# Designing an antibody against ThiS

The target is the thiamine biosynthesis protein ThiS from Sulfobacillus: MVITINGESSTIEHGMTVSGLLNSLGVTHQAVAVMVEGAIVSREQFGHVTLQPGQSVEIIRFVGGGY

The starting antibody Fv, with heavy (H:) and light (L:) chains each numbered sequentially, is: VH: QVQLVQSGAEVKKPGSSVKVSCKASGGSISKALVSWVRQAPGQGLEWMGWILPAYGKANYAQKFQGRVIITADESSNTAYMELNSLKSEDTAVYYCAKESITGDIKDDGDSHDGSLIWGQGTMVTVSS VL: DIVLTQTPLSLPVSLGDQASISCRSSQSFVESDSNAAFHWYLQKPGQSPKLLIYKVSNRASGVPDRFSGSGSGTDFTLKISRVEAEDLGVYFCSQELILEWQTFGAGTKLELK

The predicted pose of the binder on its target:
């Protein structure tokens, strides 16, 4: 199925959770925040929220060195 | 250089509201998390909540849920914190703080938090 | 909620002393140092807090090397190898998880004997 991750289309397995997506991307779960369709997904919910076709996913983290 | 300039000190009566502004210069709040933190006289720092202006999302510490409203105006590069139903216990210096965010999740290489900056603080005194 | 417990709350020193401030988190985030974004701030009288140490052990720009941070799990420490007059003030530990929470310790006042 196709979803959008940070504005770019990606093909993922059907029924993948947020946790599964982060694992496939090699991302440490505590290092990022995730929003699905504009709704914040708490880290406790990463294993329970299933991605649906056509959804928009935003994965963000803090940036160092802003001066 | 990025700077946060807050509105001036306010003296308020119990039961009223205050709205503190936090204007960024030298950087955009659209690519940032803006947090609000307060400090009562002689006390520690207390997180109140944050806003992600680019996403129109705000969240609040449970203690302040229902009394605080955090907003942002991207066109003026300004964040706001409004605290309602003021009590004497709300006498504090109110700070905004800005931290840059990114969607680049493949490289966690920059661990320097130098993008975290604080406003100068706004003293709010609640007295009758 | 995550609670940070700082000890001591007051630390009287003479100039040139070593100083050590402890901060204990009520919850462990041990997967990596960057996961819980643990920081130290110094607040001098009449000023806003200033970042000293970010992500456990990294000195912020312009911070002298006499400041060092360490720790993992629930236990974190700030050390000052030789206290100078400009180091006096209140030290806060802080821990945050992006978009979920931020918390601060109660502060440690570093003051002259």
């Amino acid at each position: 199925m196709v979803i959008t991750i940070n504005g770019e289309s990606s093909t993922i397995e059907h029924g993948m959770t947020v946790s599964g997506l982060l694992n496939s991307l090699g991302v440490t779960h505590q290092a990022v925040a995730v929003m699905v369709e504009g709704a914040i997904v708490s880290r406790e919910q990463f294993g329970h929220v299933t991605l649906q076709p056509g959804q928009s996913v935003e994965i963000i983290r803090f940036v160092g060195g802003g001066y | 250089q990025v700077q946060l300039v807050q509105s001036g000190a306010e003296v308020k009566k119990p039961g009223s509201s205050v709205k503190v502004s936090c204007k960024a210069s030298g950087g955009s709040i659209s690519k940032a998390l803006v947090s609000w933190v307060r400090q009562a006289p002689g006390q520690g720092l207390e997180w109140m909540g944050w806003i992600l202006p680019a996403y129109g999302k705000a969240n609040y510490a449970q203690k302040f849920q229902g009394r605080v409203i955090i907003t942002a105006d991207e066109s003026s590069n300004t964040a706001y914190m409004e605290l309602n139903s003021l009590k004497s216990e709300d006498t504090a210096v109110y700070y905004c703080a800005k931290e840059s965010i990114t969607g680049d999740i493949k490289d966690d290489g920059d661990s320097h938090d130098g993008s975290l900056i604080w406003g100068q603080g706004t003293m709010v005194t609640v007295s009758s | 909620d995550i609670v940070l417990t700082q000890t001591p709350l007051s630390l009287p020193v003479s100039l040139g002393d070593q100083a050590s401030i402890s901060c204990r988190s009520s919850q462990s985030f041990v997967e990596s140092d960057s996961n819980a974004a643990f920081h130290w701030y110094l607040q001098k009288p009449g000023q806003s807090p200033k970042l000293l140490i970010y992500k456990v052990s990294n000195r912020a720009s312009g911070v002298p090397d006499r400041f060092s941070g360490s720790g993992s799990g629930t236990d974190f420490t700030l050390k000052i190898s030789r206290v100078e007059a400009e180091d006096l003030g209140v030290y806060f530990c802080s821990q945050e998880l992006i978009l979920e929470w931020q918390t601060f310790g109660a502060g440690t006042k570093l003051e002259l004997k």

Every structure and binding verdict here comes from computation rather than measurement.

## Mutant 1

Does predicted binding survive H:K57T/E99W/I101E/D108W intact? No, it weakens sharply. Originally, H:K57 in CDR-H2 hydrogen-bonds to the backbone of target G38, while in CDR-H3, H:E99 touches F62 and H:I101 covers I60 and F62 (unprefixed residues are the target's). No reliable pose emerges, so blame is uncertain, though a charge probably suits that hydrophobic patch poorly.

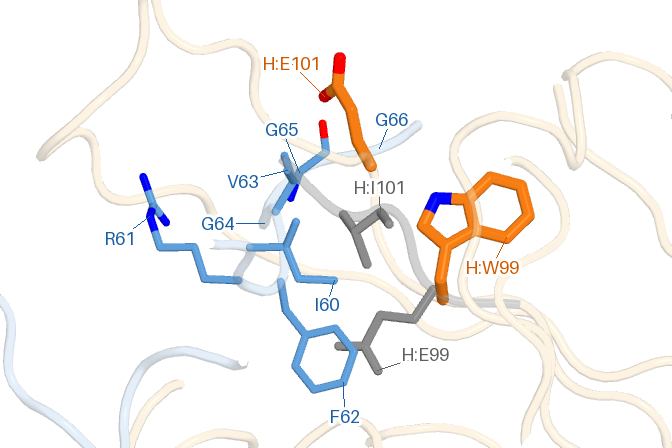
H:I101E/E99W laid onto the earlier pose near I60–G66, with old side chains gray, new ones orange and target residues blue. Only one of the repeated predictions is pictured each time, with dashes for its possible hydrogen bonds; the text follows the consensus of the predictions, so the two can differ.

## Mutant 2

Does H:S100E/H112D with L:N35G/E100G bring stronger predicted binding? No, it falls steeply, and the complex cannot be placed reliably. Beforehand, H:S100 pairs backbones with V63, and L:E100 in CDR-L3 touches S42 and hydrogen-bonds to the R43 backbone. The other swapped residues only graze the target.

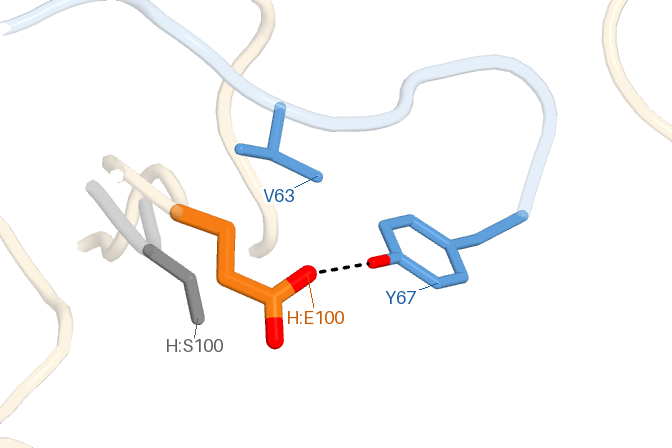
H:S100E with target V63 and Y67.

## Mutant 3

Is H:G103R/K106R a predicted gain in affinity? Yes, affinity improves, making this the working design. In CDR-H3, H:R103 keeps glycine's backbone hydrogen bond to N6, adds packing and further hydrogen bonding there, and forms a salt bridge with E58. H:Y55 also gains a hydrogen bond to E58. Since H:R106 makes no lasting contact, H:R103 is the likelier contributor.

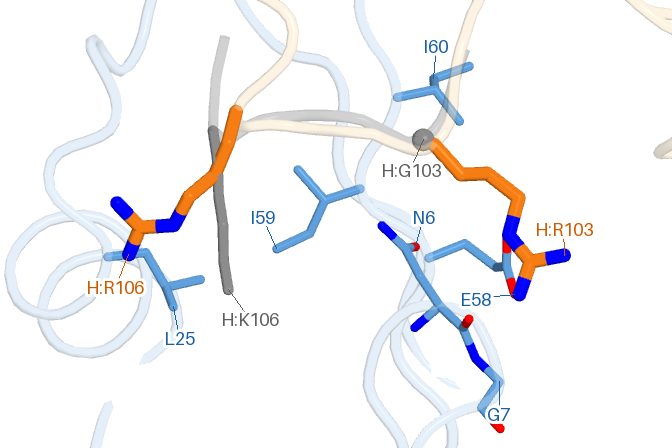
H:G103R/K106R with target N6, L25 and E58.

## Mutant 4

Does modelled binding hold up under H:S100Y/I101V with L:A36V? No, it weakens. H:Y100 retains serine's contacts with V63, H:V101 touches I60 as well as F62, and L:V36 stays off the target. H:L52 loses I60, but the contacts do not clearly explain the decline.

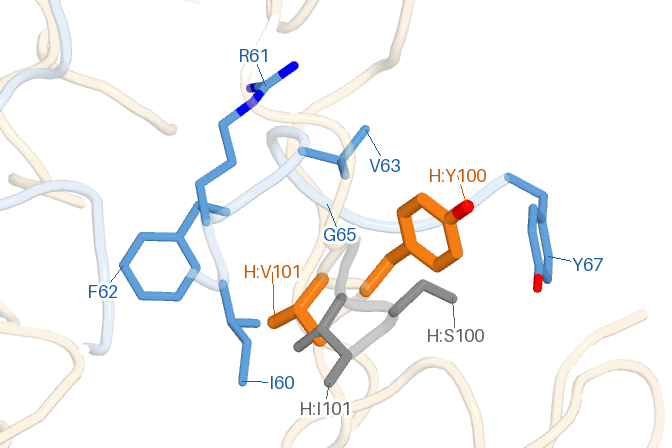
H:S100Y/I101V with target I60, F62 and V63.

## Mutant 5

Does H:E99G/R106H/S115Q strengthen predicted binding? No, it roughly matches the working design, which stays. Glycine gives up the contact between H:E99 and F62, while H:Q115 pairs backbones with G65 and H:H106 brushes R61. The pose moves, and gains and losses may cancel.

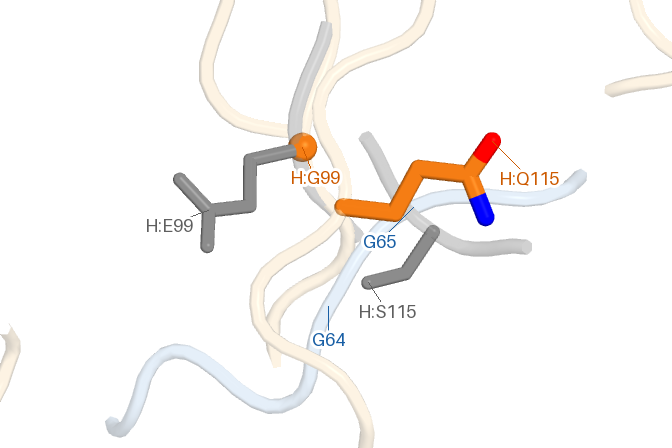
H:E99G/S115Q near target G64 and G65, with the old binder laid onto the new pose.

## Mutant 6

Does H:S100E/G109S/D110P raise computed affinity? Yes, and these CDR-H3 swaps join the working design. H:E100 holds V63 as serine did, so this swap alone probably did not sink mutant 2. H:S109 grazes G64, and H:P110, though off the target, may stiffen the loop. Elsewhere, H:L33 picks up F62 and L:L99 picks up I60.

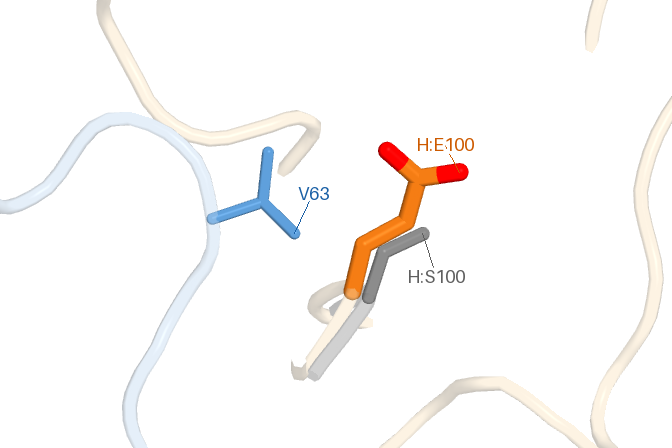
H:S100E with target V63.

## Mutant 7

Does predicted binding survive L:E100G/W101P? No, it weakens. In the working design, L:E100 rests against S42 and holds R43 through a salt bridge and a hydrogen bond to its backbone. Glycine loses all of this, and the pose changes. L:P101 makes no contact, like the tryptophan before it, but could also distort CDR-L3.

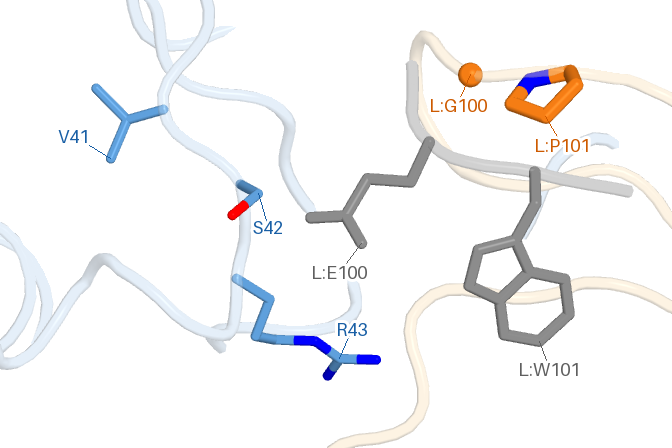
L:E100G/W101P with target S42 and R43.

## Mutant 8

Does H:S109T with L:L97M/L99I tighten modelled binding? No, it loosens. In CDR-L3, L:M97 keeps R43 but loses Q30, while L:I99 keeps A33 and I40 but loses I60. H:T109 merely skims R61. Isoleucine branches closer to the backbone than leucine, so shape may matter alongside hydrophobicity.

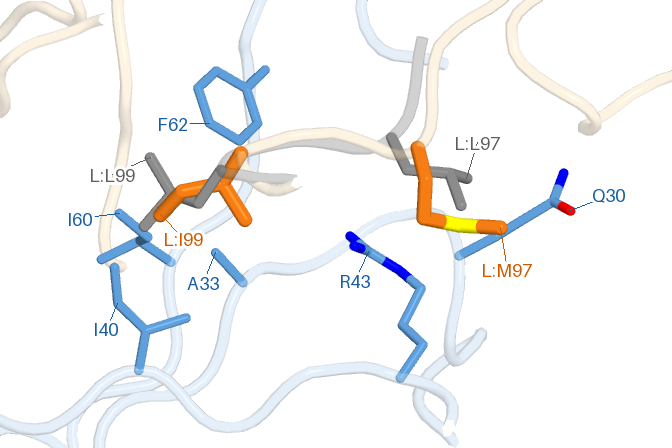
L:L97M/L99I with target Q30, A33, I40, R43 and I60.

## Mutant 9

Is H:P110L with L:E100Q expected to increase affinity? No, affinity drops greatly. L:Q100 still touches S42 but loses R43 entirely. Glutamine is close to glutamate in size but neutral, suggesting that charge matters here. H:L110 stays off the target, yet losing proline may contribute by relaxing the loop.

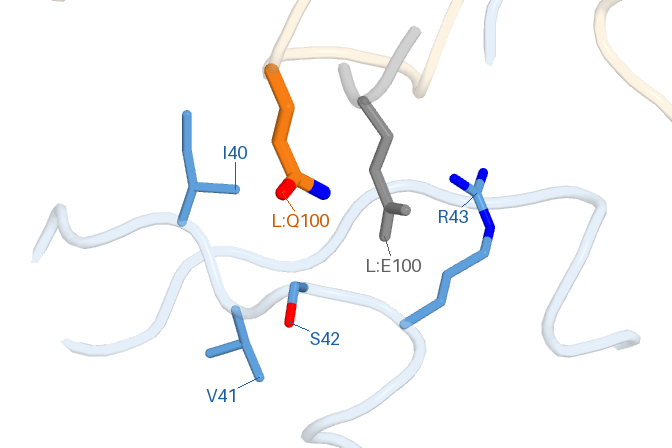
L:E100Q with target S42 and R43.

## Mutant 10

Does computed binding withstand H:I101G/D113I with L:L97E? No, it weakens greatly. H:G101 has no side chain to cover F62, and in the altered pose its neighbor H:E100 lets go of V63, which H:I113 only grazes. L:E97 gives up leucine's packing against Q30 and R43, gaining no salt bridge despite its charge.

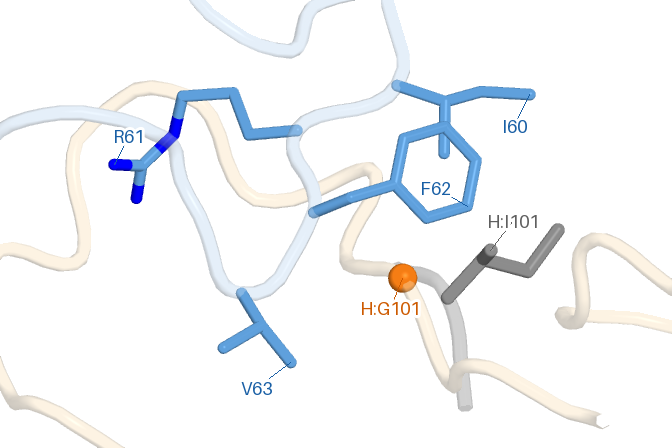
H:I101G with target I60–V63.

## Mutant 11

Does H:E99M/R103I with L:I98W bring stronger predicted binding? No, it weakens. H:M99 keeps F62, but H:I103 loses the N6 hydrogen bonds and the E58 salt bridge. In CDR-L3, L:I98 nestles among V32, A33 and I60–F62. Tryptophan, perhaps too bulky, keeps only F62 of these and reaches R43 as the binder shifts.

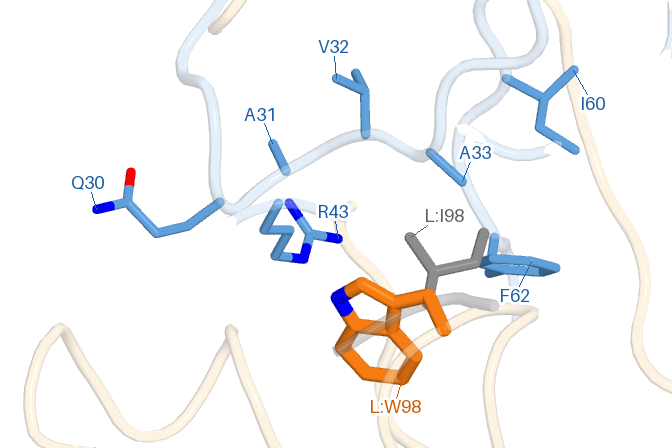
L:I98W with target V32, A33, R43, I60 and F62.

## Mutant 12

Is L:S34Y/L99G a predicted gain in affinity? No, affinity falls. L:Y34 in CDR-L1 makes new contacts with R43 and E44, but L:G99 abandons A33, I40 and I60, and the pose moves. The added contacts apparently cannot make up for uncovering that hydrophobic surface.

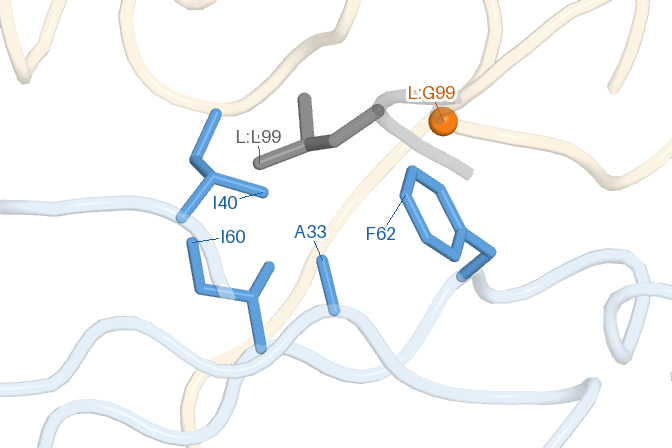
L:L99G with target A33, I40, I60 and F62.

## Mutant 13

Does modelled binding survive H:L52M/T102G/R103T? No, it declines steeply. H:M52 in CDR-H2 still touches I60, and H:G102 keeps its backbone bond with R61 but loses V63. H:T103 retains only the backbone bond to N6. As in mutant 11, removing arginine accompanies the loss of both its salt bridge and H:Y55's hydrogen bond to E58.

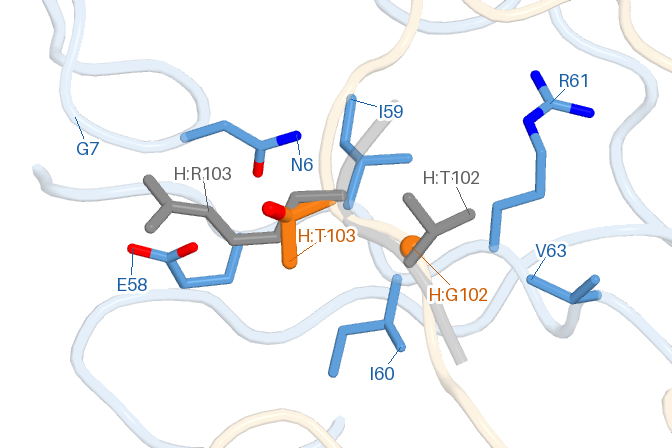
H:T102G/R103T with target N6, E58, R61 and V63.

## Mutant 14

Does H:G114S with L:L97Y/I98F strengthen computed binding? No, it becomes much weaker. H:S114 stays off the target, and L:Y97 preserves contact with Q30 and R43. L:F98, however, leaves isoleucine's niche for R43, and L:L99 loses I40 and I60 in the shifted pose. Again, an aromatic ring seems to fit poorly at L:98.

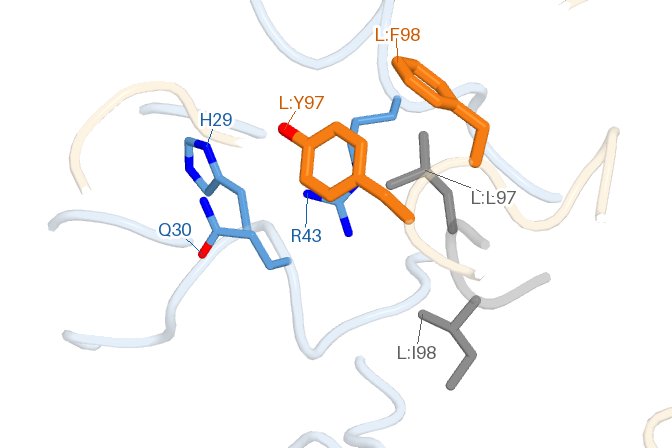
L:L97Y/I98F near target Q30 and R43, with the old binder laid onto the new pose.

## Mutant 15

Does H:I101F/S111P/L116Y with L:A60F raise predicted affinity? Yes, and it becomes the working design. H:F101 spans I60 and F62, where isoleucine was touching only F62. The other sites previously had no lasting contact. Now, in an adjusted pose, H:P111 meets G64, while H:Y116 and CDR-L2's L:F60 both lie against the terminal Y67. Aromatic packing plausibly helps, though no swap is tested alone.

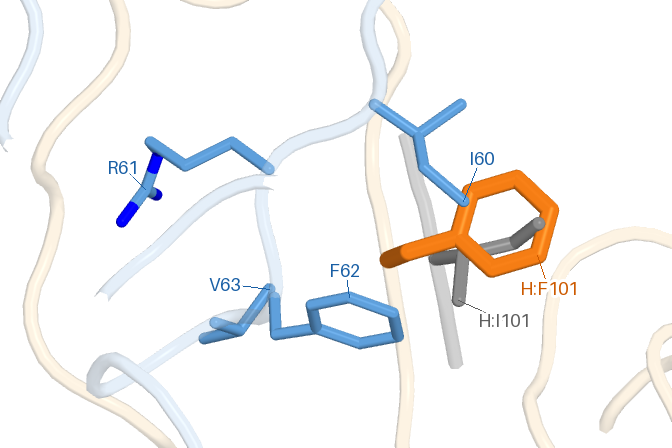
H:I101F with target I60–V63.

## Mutant 16

Does predicted binding survive H:Y55H/F101L/D104W intact? No, it weakens, and the swaps are dropped. In CDR-H2, the smaller H:H55 keeps M35 and the hydrogen bond to E58 but loses I60. H:L101 loses F62, while H:W104 gains a backbone bond to R61. The pose shifts, and H:E99, H:Y116 and L:H39 all release Y67, which may explain part of the loss.

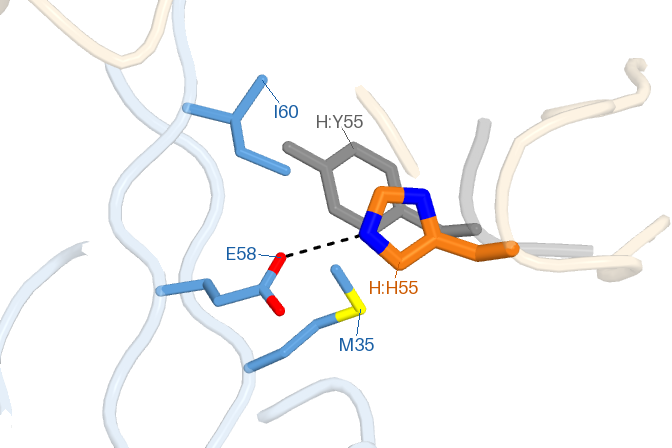
H:Y55H with target M35, E58 and I60.

## What ThiS wants from a binder

The best design is mutant 15, which also carries the swaps of mutants 3 and 6. It is predicted to bind far better than the start, with a confidently modelled interface: VH: QVQLVQSGAEVKKPGSSVKVSCKASGGSISKALVSWVRQAPGQGLEWMGWILPAYGKANYAQKFQGRVIITADESSNTAYMELNSLKSEDTAVYYCAKEEFTRDIRDDSPPHDGSYIWGQGTMVTVSS VL: DIVLTQTPLSLPVSLGDQASISCRSSQSFVESDSNAAFHWYLQKPGQSPKLLIYKVSNRFSGVPDRFSGSGSGTDFTLKISRVEAEDLGVYFCSQELILEWQTFGAGTKLELK

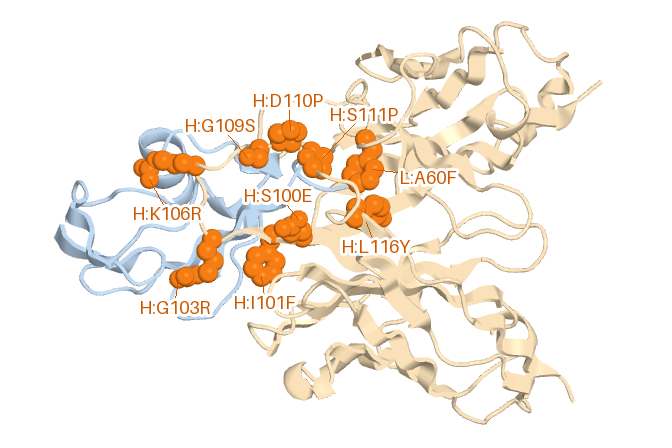
The final complex, with the target pale blue, the binder pale orange and changed side chains as orange spheres.

The predictions favor a CDR-H3 that pairs backbones with R61 and V63 through H:102 and H:100, with hydrophobic side chains covering I60 and F62 beside it. The best design uses phenylalanine at H:101 and tyrosine at H:55, with leucine, isoleucine and leucine at L:97–99 extending the cover to A33 and R43.

Around that core, the models prefer arginine at H:103 for N6 and E58, glutamate at L:100 by S42 and R43, and aromatic rings at H:116 and L:60 around Y67.

They disfavor small or charged residues at H:101, aromatics at L:98, glycine or isoleucine at L:99, and removing the charge at H:103 or L:100. Because every mutant combines swaps, each preference remains an inference.